# Mutating an antibody Fv against a bacterial DUF7508 protein

The starting design was an antibody Fv, with heavy (HC) and light (LC) variable domains, modelled against a bacterial DUF7508 domain-containing protein.

Target: MALDQTWEFTALMVASAPGEPGVYALWEKGDLIYYGAALGGTMTIRSRLGDHFSGRDGACTVRATHYSWELSLDPKAREAALLDEYRAAHHRLPRCNAKAA

Starting design: VH: QVQLQQSGPELVKPGASVKISCKASGYDFLLSAMNWVKQRPGQGLEWIGRIILIFGTINYSEKFKGKATLTADKSSSTAYMHLSSLTSVDSAVYFCARNNMESSGDFVMDYWGQGTSVTVSS VL: DILLTQSPAILSVSPGERVSLSCRASQSVDDFLHWYQQRTNGSPRPLIKYASTLLSGIPSRFSGSGSGTDFTLNINSVESEDIADYFCQQAYEEPFTFGAGTKLELK

Folding the sequences together gives this model.
């Protein structure tokens, strides 16, 4: 999956993320901690990652060390599928998605 | 060496506005955030907000929305804070203070300006 | 907003004494807690980041400990230059907040 390719969660690498709609994942070292979606318009993968990096989405995702992304024409549906797959494998949400609920 | 040089003291009347500058040198301005902090005698330190230069994002404490406006000029490595509709409670020393954003998780205010005194007199 | 309560408000000491300054958070801030020193008419400067990491150029007589809600700044042998106000700050969530400070003064 495209989400298996990871990038360091730094200001420069986040600024290089796509200015496009899609989904993204946040990782704390090897652990997946969050799935999110960028719906389009002003909400892009880059802008959502920047919000997480700056702490606007809380302290849980600020701890991320890496991110990954996948472009999507239907980010809501793709995010839901990723969360369903994770829940089937782990019997819980990723820990930063659980805190957001 | 990292330096933050703020503009000089302001003496103004109620209802006026001021714009405080904070000129940065000795580091990559783009890879940083600039915080603004208010200090009144006996009131301690209050975080006003910050601007994150590489993302162009600005975050305010709710208490200061409508009071403070943060901007920056990347070409001159200068951050600005505009304070509007000043009253006596706005009389304070205002500091700029940076976060280094070159790596994740380093959100300490590691360098501070010398402070800018704003006095609102009737 | 996360409230930080510092105690004592004022601490009178003689040079050479060991002192401990307390900071208590109204909810867990994990280790997202920083300590600053402010001398009279000076700007704050950081001493300790993330509860226990000493910043470059800060004397080794300073140390920090704690996590969650209870944090301590220690000065193991106070020097006259350490007379200042000391503030804790949480960086766990916006708005970032500061404690009201401990004033360290000479006996």
């Amino acid at each position: 999956m495209a989400l298996d390719q990871t990038w360091e969660f730094t200001a420069l690498m986040v600024a290089s993320a796509p200015g496009e709609p899609g989904v993204y994942a946040l990782w704390e070292k090897g652990d997946l901690i969050y799935y999110g979606a960028a719906l389009g318009g002003t909400m892009t993968i880059r802008s959502r990652l920047g919000d997480h990096f700056s702490g606007r989405d809380g302290a849980c995702t600020v701890r991320a060390t890496h991110y990954s992304w996948e472009l999507s024409l239907d980010p809501k549906a793709r995010e839901a599928a990723l969360l369903d797959e994770y829940r089937a494998a782990h019997h819980r949400l990723p820990r930063c998605n659980a805190k957001a609920a | 060496q990292v330096q933050l040089q703020q503009s000089g003291p302001e003496l103004v009347k109620p209802g006026a506005s001021v714009k405080i500058s904070c000129k940065a040198s000795g580091y990559d301005f783009l890879l940083s955030a600039m915080n603004w902090v208010k200090q009144r005698p006996g009131q301690g330190l209050e975080w006003i907000g910050r601007i994150i230069l590489i993302f162009g994002t600005i975050n305010y404490s709710e208490k200061f929305k409508g009071k403070a406006t943060l901007t920056a000029d990347k070409s001159s490595s200068t951050a600005y804070m505009h304070l509007s509709s000043l009253t006596s409670v706005d009389s304070a020393v205002y500091f700029c203070a940076r976060n280094n954003m070159e790596s994740s998780g380093d959100f300490v205010m590691d360098y501070w300006g010398q402070g800018t005194s704003v006095t609102v007199s009737s | 907003d996360i409230l930080l309560t510092q105690s004592p408000a004022i601490l009178s000491v003689s040079p050479g004494e060991r002192v401990s300054l307390s900071c208590r958070a109204s909810q867990s801030v994990d280790d997202f807690l920083h300590w600053y020193q402010q001398r009279t008419n000076g700007s704050p400067r950081p001493l300790i980041k993330y509860a226990s990491t000493l910043l470059s150029g800060i004397p080794s007589r300073f140390s920090g400990s704690g996590s969650g809600t209870d944090f301590t700044l220690n000065i193991n042998s106070v020097e006259s230059e350490d007379i200042a106000d000391y503030f804790c700050q949480q960086a766990y969530e916006e708005p970032f907040t500061f404690g009201a400070g401990t004033k360290l003064e000479l006996k």

All structures and binding outcomes here were computed, not measured. Numbering is sequential along each chain, rather than by an antibody scheme.

HC Leu31, Ile54 and Phe55 covered a nonpolar helical patch formed by target Ala11, Leu12, Val14 and Ala15. HC Phe55, Met101 and Ser104 surrounded target Phe53, while HC Arg50 hydrogen-bonded to the backbone of target Ser54. LC Tyr92 rested on target Ala59, and LC Asp30 formed a salt bridge with target Arg63. Each variant was made from the best design so far, the incumbent.

## HC Ile52Thr + Phe55Thr + Met101Phe + Phe107Ile

HC Ile52 had touched target Ser54, and HC Phe107 target Val62; the other two flanked target Phe53. It would seem that these mutations left predicted affinity far lower. No reliable pose emerged, but two small, polar threonines plausibly removed too much hydrophobic surface.

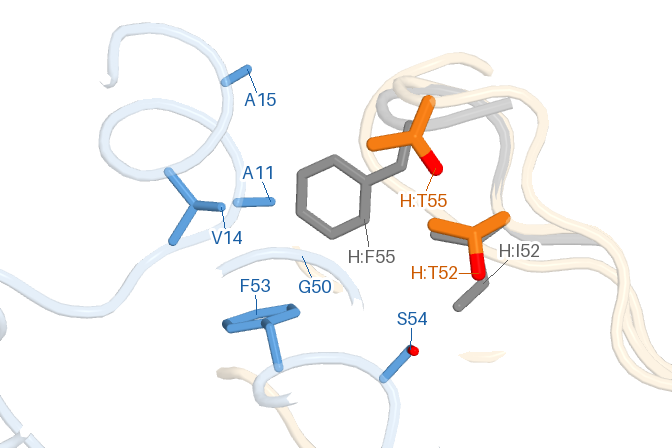
HC Phe55Thr + Ile52Thr overlaid on the incumbent's pose near target Phe53 and Ser54, with old side chains gray, new ones orange and target residues blue. Only one of the repeated predictions is pictured each time, with dashes for its possible hydrogen bonds; the text follows the consensus of the predictions, so the two can differ.

## HC Ile58Tyr + Phe107Asp + LC Tyr92Phe + Glu94Trp

HC Phe107 and LC Tyr92 had packed against target Val62 and Ala59, while HC Ile58 and LC Glu94 grazed target Arg56 and Ser54. When these mutations were made, predicted binding went down sharply. The complex could not be placed confidently; putting aspartate against a valine was one possible cause.

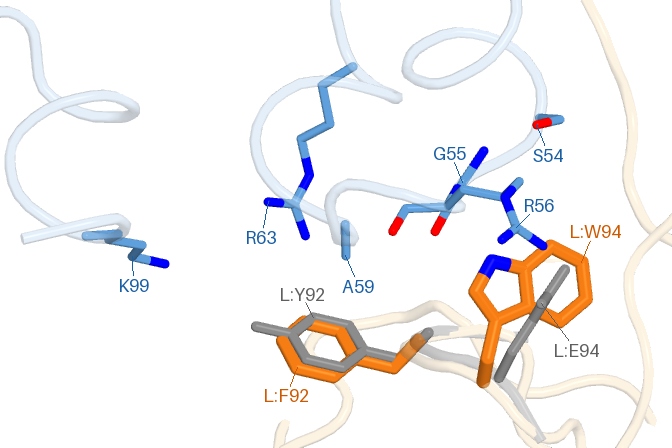
LC Tyr92Phe + Glu94Trp overlaid on the incumbent's pose near target Ser54, Arg56 and Ala59.

## HC Asn59Gly

HC Asn59 had leaned against target Arg56. With the incumbent as the baseline, this mutation raised predicted affinity, and it was carried forward.

Glycine hardly reached target Arg56, which now hydrogen-bonded to HC Thr57 and packed against LC Glu94. Removing a side chain probably gave the arginine room to find better partners. That apparently outweighed its new proximity to positively charged HC Arg50 and the loss of HC Phe55's contact with target Ala11.

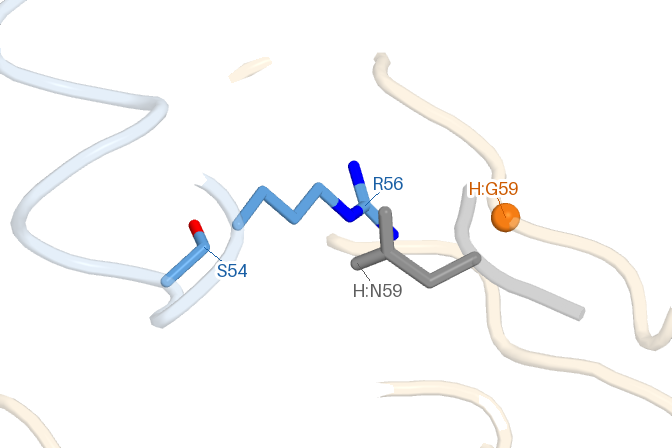
HC Asn59Gly beside target Ser54 and Arg56.

## HC Leu31Thr + Arg50Lys + Phe107Tyr + LC Tyr92Arg

HC Leu31 and LC Tyr92 had covered target Leu12 and Ala59. HC Arg50 bonded to target Ser54, and HC Phe107 now lay against target Ser54 and Gly55. Note that this combination greatly weakened predicted affinity. Without a trustworthy pose, the cause remained unresolved.

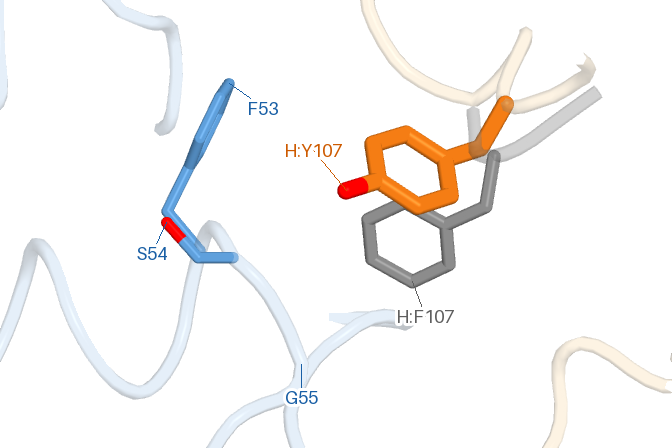
HC Phe107Tyr overlaid on the incumbent's pose near target Phe53, Ser54 and Gly55.

## HC Thr57Tyr + Glu102Ala + Ser103Tyr + Gly105Ser

HC Thr57 had hydrogen-bonded to target Arg56, HC Glu102 had no stable partner, and HC Ser103 and Gly105 only brushed target Phe53. It would seem that these mutations left predicted affinity higher, and the variant became the incumbent.

HC Ser105 packed against target Phe53 and hydrogen-bonded to its backbone. HC Tyr57 rested on target Arg56, while HC Ala102 and Tyr103 skimmed target Thr10. Packing on target Phe9 and Leu12 was lost. Serine's new bond was an attractive explanation, since a small hydroxyl can reach backbone in tight spaces, but no variant isolated it.

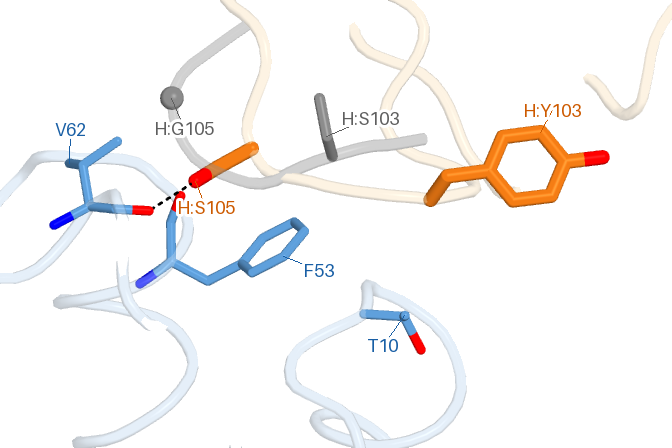
HC Gly105Ser + Ser103Tyr beside target Thr10, Phe53 and Val62.

## HC Tyr57Thr + Ala102Glu + Phe107Leu

Two mutations restored starting residues near target Arg56 and Thr10; the third replaced a ring lying across target Ser54, Gly55 and Val62. When they were made, predicted binding went up, and all three were kept.

HC Leu107 packed only on target Val62. HC Met101 reached target Ser54, HC Leu31 regained target Leu12, and LC Glu94 formed a salt bridge with target Arg56. The smaller leucine may have let neighbouring loops settle, although the reversions could also have contributed.

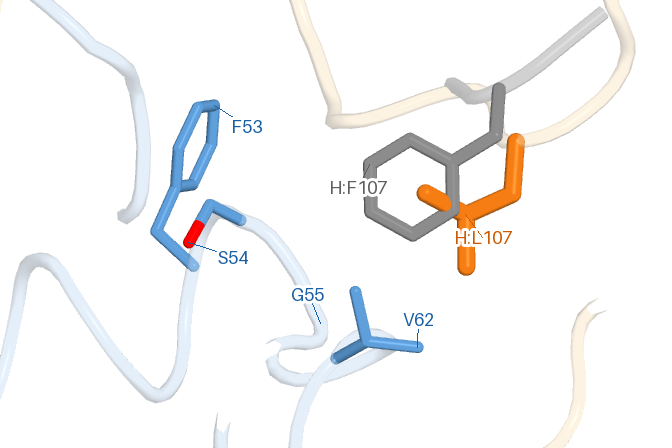
HC Phe107Leu beside target Ser54, Gly55 and Val62.

## HC Gly59Asn + Asn100Pro + Ser105Thr + LC Tyr92Asp

HC Gly59 had grazed target Arg56, and HC Asn100 had no lasting contact. HC Ser105 and LC Tyr92 held target Phe53 and Ala59. Relative to the incumbent, this set lowered predicted affinity.

HC Thr105 kept the backbone bond and LC Asp92 paired with target Lys99, but LC Glu94 lost its bridge to target Arg56. Restoring HC Asn59 probably contributed, given the earlier benefit of removing it.

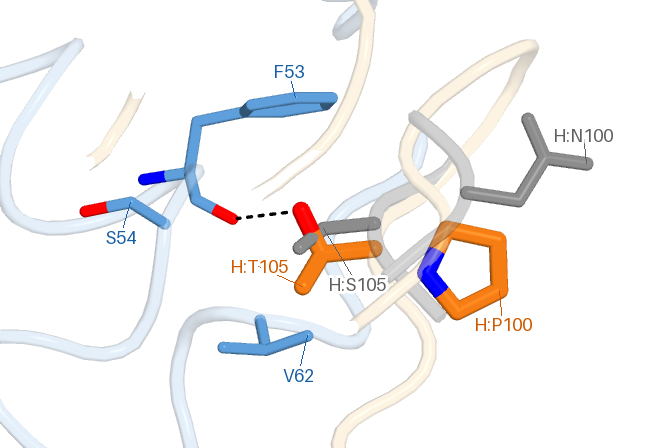
HC Ser105Thr + Asn100Pro near target Phe53, Ser54 and Val62.

## HC Ile54Gly + Phe55Tyr + Ile58Leu + Gly59Pro

HC Ile54 and Phe55 had covered the helical patch, while HC Ile58 and Gly59 brushed target Arg56. Note that these mutations weakened predicted affinity severely.

HC Tyr55 retained the ring's contacts and HC Pro59 met target Arg56, but HC Gly54 no longer held the helix. Lost hydrophobic cover was a likely cost, perhaps compounded by proline's rigid backbone.

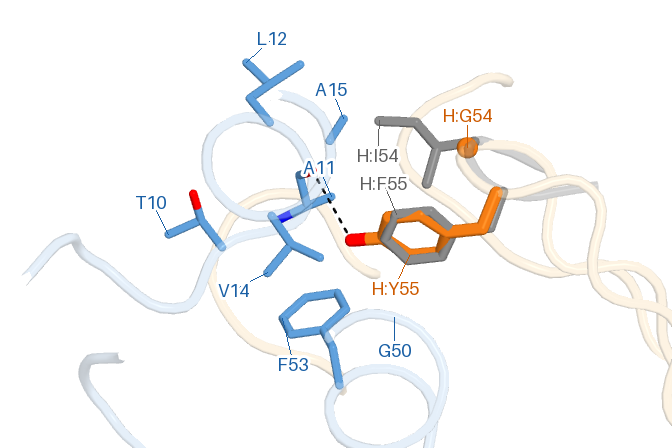
HC Phe55Tyr + Ile54Gly beside target Ala11, Leu12, Ala15 and Phe53.

## HC Gly59Phe + Tyr103Phe + Ser104Asp + Leu107Glu

HC Leu107 had packed against target Val62; the others lightly touched target Arg56 or the area around target Phe53. It would seem that this combination left computed affinity much lower.

All four new residues made only glancing contacts, and HC Arg50 again approached the like charge of target Arg56. Glutamate probably suited the nonpolar valine poorly, though its effect could not be separated from the rest.

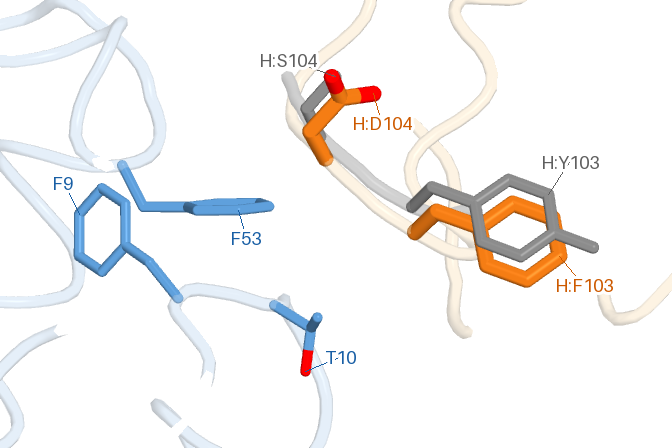
HC Tyr103Phe + Ser104Asp near target Phe9, Thr10 and Phe53.

## HC Ile54Lys

HC Ile54 had spanned target Ala11, Leu12 and Ala15. When this mutation was made alone, predicted binding went down. Lysine retained only target Ala15. A flexible chain with a charged tip tends to seek water, so it probably could not replace isoleucine's branched hydrocarbon against this helix.

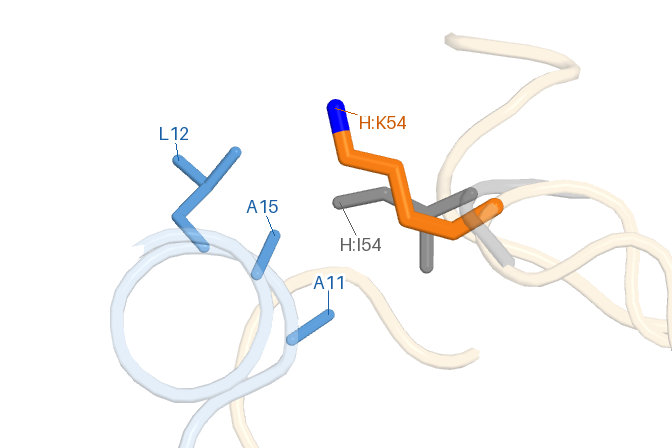
HC Ile54Lys beside target Ala11, Leu12 and Ala15.

## HC Phe55Leu + Ile58Arg + Ser104Arg + Ser105Gly

HC Phe55 had bridged target Val14, Ala15, Gly50 and Phe53, and HC Ser105 bonded to target Phe53; the other two made slight contacts. Against the incumbent, these mutations lowered predicted affinity substantially.

HC Leu55 reached only target Ala15, and HC Gly105 lost the hydrogen bond. A new backbone hydrogen bond between HC Arg58 and target Arg56 apparently could not offset the looser grip on target Phe53.

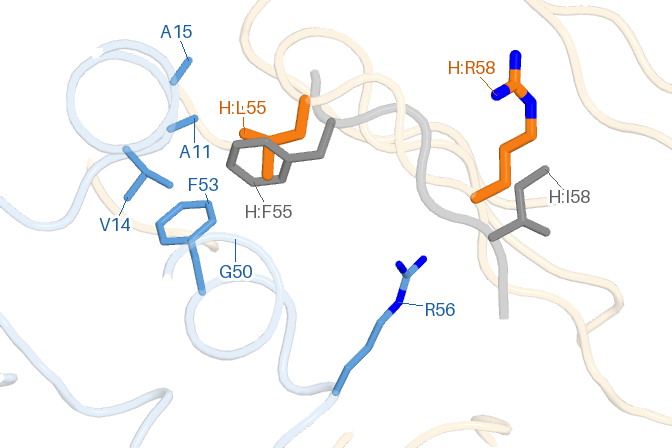
HC Phe55Leu + Ile58Arg near target Val14, Ala15, Phe53 and Arg56.

## LC Tyr92Phe

LC Tyr92 had rested on target Ala59. Note that removing its hydroxyl left predicted affinity about as it was, so the incumbent stayed. Phenylalanine kept that packing and added a backbone-to-backbone hydrogen bond with the same alanine. The hydroxyl therefore seemed dispensable.

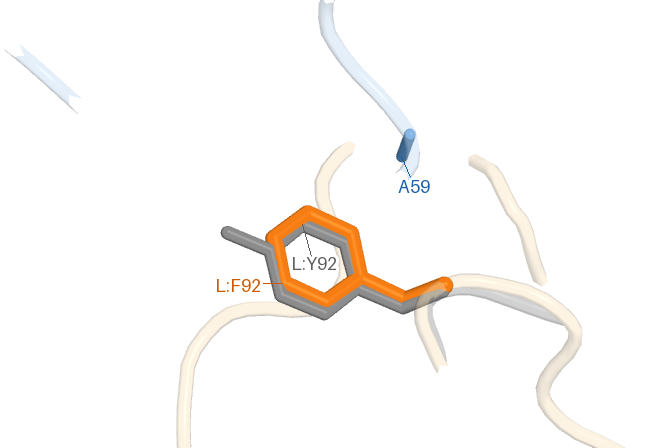
LC Tyr92Phe beside target Ala59.

## HC Tyr103Pro

HC Tyr103 had skimmed target Phe9, Thr10, Ala11 and Phe53. It would seem that proline left predicted affinity roughly where it was, and tyrosine was retained. The same light contacts persisted, suggesting that the ring contributed little, even though it had arrived in an improved variant.

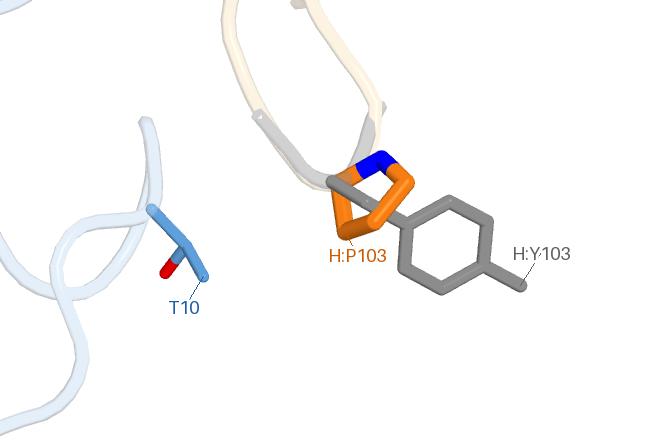
HC Tyr103Pro beside target Thr10.

## HC Leu31Tyr + Ile52Trp + Ile54Thr + Met101Leu

HC Leu31 and Ile54 had shared target Leu12, while HC Ile52 and Met101 shared target Ser54. When all four were replaced, predicted binding fell steeply. No dependable pose was available, so crowding by the larger rings and lost cover at HC position 54 remained conjectures.

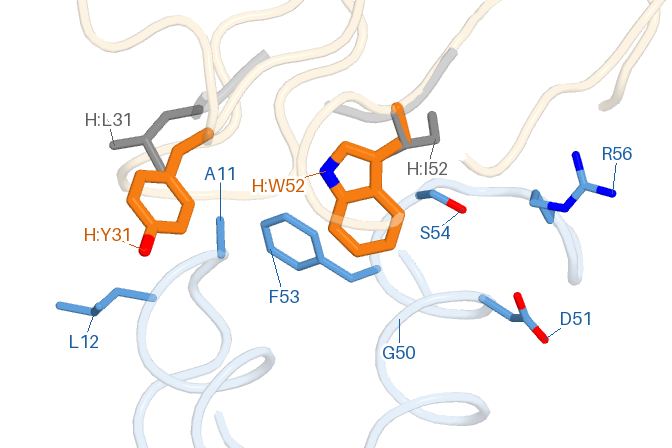
HC Ile52Trp + Leu31Tyr overlaid on the incumbent's pose near target Leu12 and Ser54.

## HC Ile52Pro + Ser104Tyr + Leu107Val + LC Asp30Phe

HC Ile52 and Leu107 had packed against target Ser54 and Val62, and HC Ser104 grazed target Phe53. LC Asp30 by now paired with target Lys99. With the incumbent as the baseline, these mutations greatly lowered predicted affinity.

HC Tyr104 hydrogen-bonded to target Glu8 and lay against target Phe9, Thr10 and Thr65. However, the salt bridge vanished, HC Val107 scarcely reached target Val62, and HC Leu31 and Ile54 lost helix contacts. Gains at the edge apparently did not repay these losses.

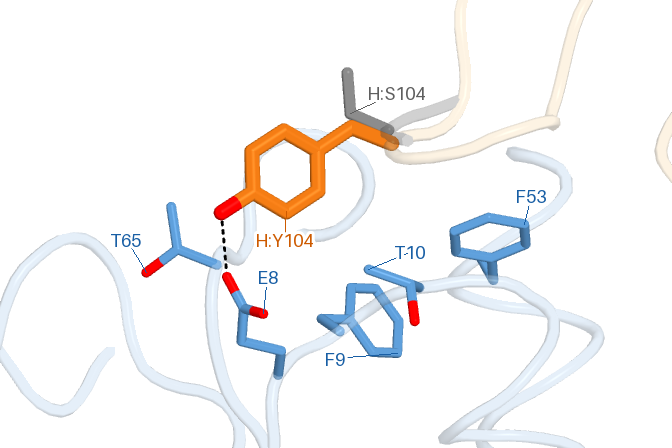
HC Ser104Tyr beside target Glu8, Phe9, Thr10 and Thr65.

## The resulting design and what the target wants

The overall best was the sixth variant, carrying HC Asn59Gly + Ser103Tyr + Gly105Ser + Phe107Leu. Its interface was confidently modelled, and it was predicted to bind far better than the start.

Final design: VH: QVQLQQSGPELVKPGASVKISCKASGYDFLLSAMNWVKQRPGQGLEWIGRIILIFGTIGYSEKFKGKATLTADKSSSTAYMHLSSLTSVDSAVYFCARNNMEYSSDLVMDYWGQGTSVTVSS VL: DILLTQSPAILSVSPGERVSLSCRASQSVDDFLHWYQQRTNGSPRPLIKYASTLLSGIPSRFSGSGSGTDFTLNINSVESEDIADYFCQQAYEEPFTFGAGTKLELK

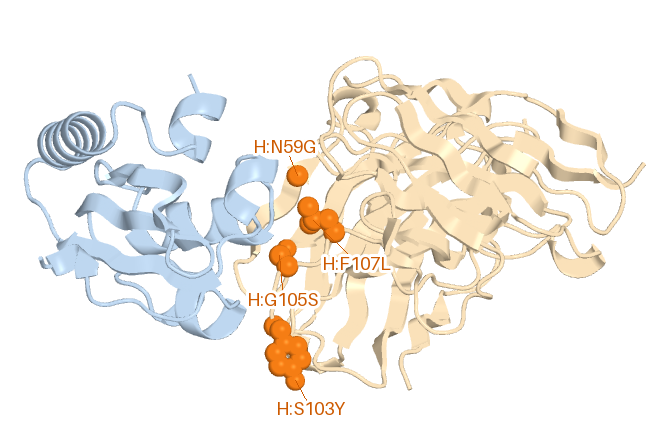
The final complex, with the target pale blue, the binder pale orange and side chains differing from the start as orange spheres.

The predictions favored hydrophobic cover from target Ala11 to Ala15 and around target Phe53: branched isoleucine at HC 54 and an aromatic ring at HC 55, supported by HC Leu31, Ile52 and Met101. They also favored glycine at HC 59, which seemed to leave room for target Arg56. Serine at HC 105, bonding to target Phe53, and leucine at HC 107, against target Val62, were favored only within combinations.

Around this core, the preferred model kept HC Arg50 bonded to target Ser54 and paired LC Asp30, Asp31 and Glu94 with target Lys99, Arg63 and Arg56, respectively. HC 103 tolerated proline, and LC 92 tolerated phenylalanine.

The predictions argued most directly against lysine at HC 54. With less certainty, because the mutations came in groups, they disfavored shrinking HC 54 or 55, placing acidic residues at HC 107, and trading helix packing for peripheral contacts.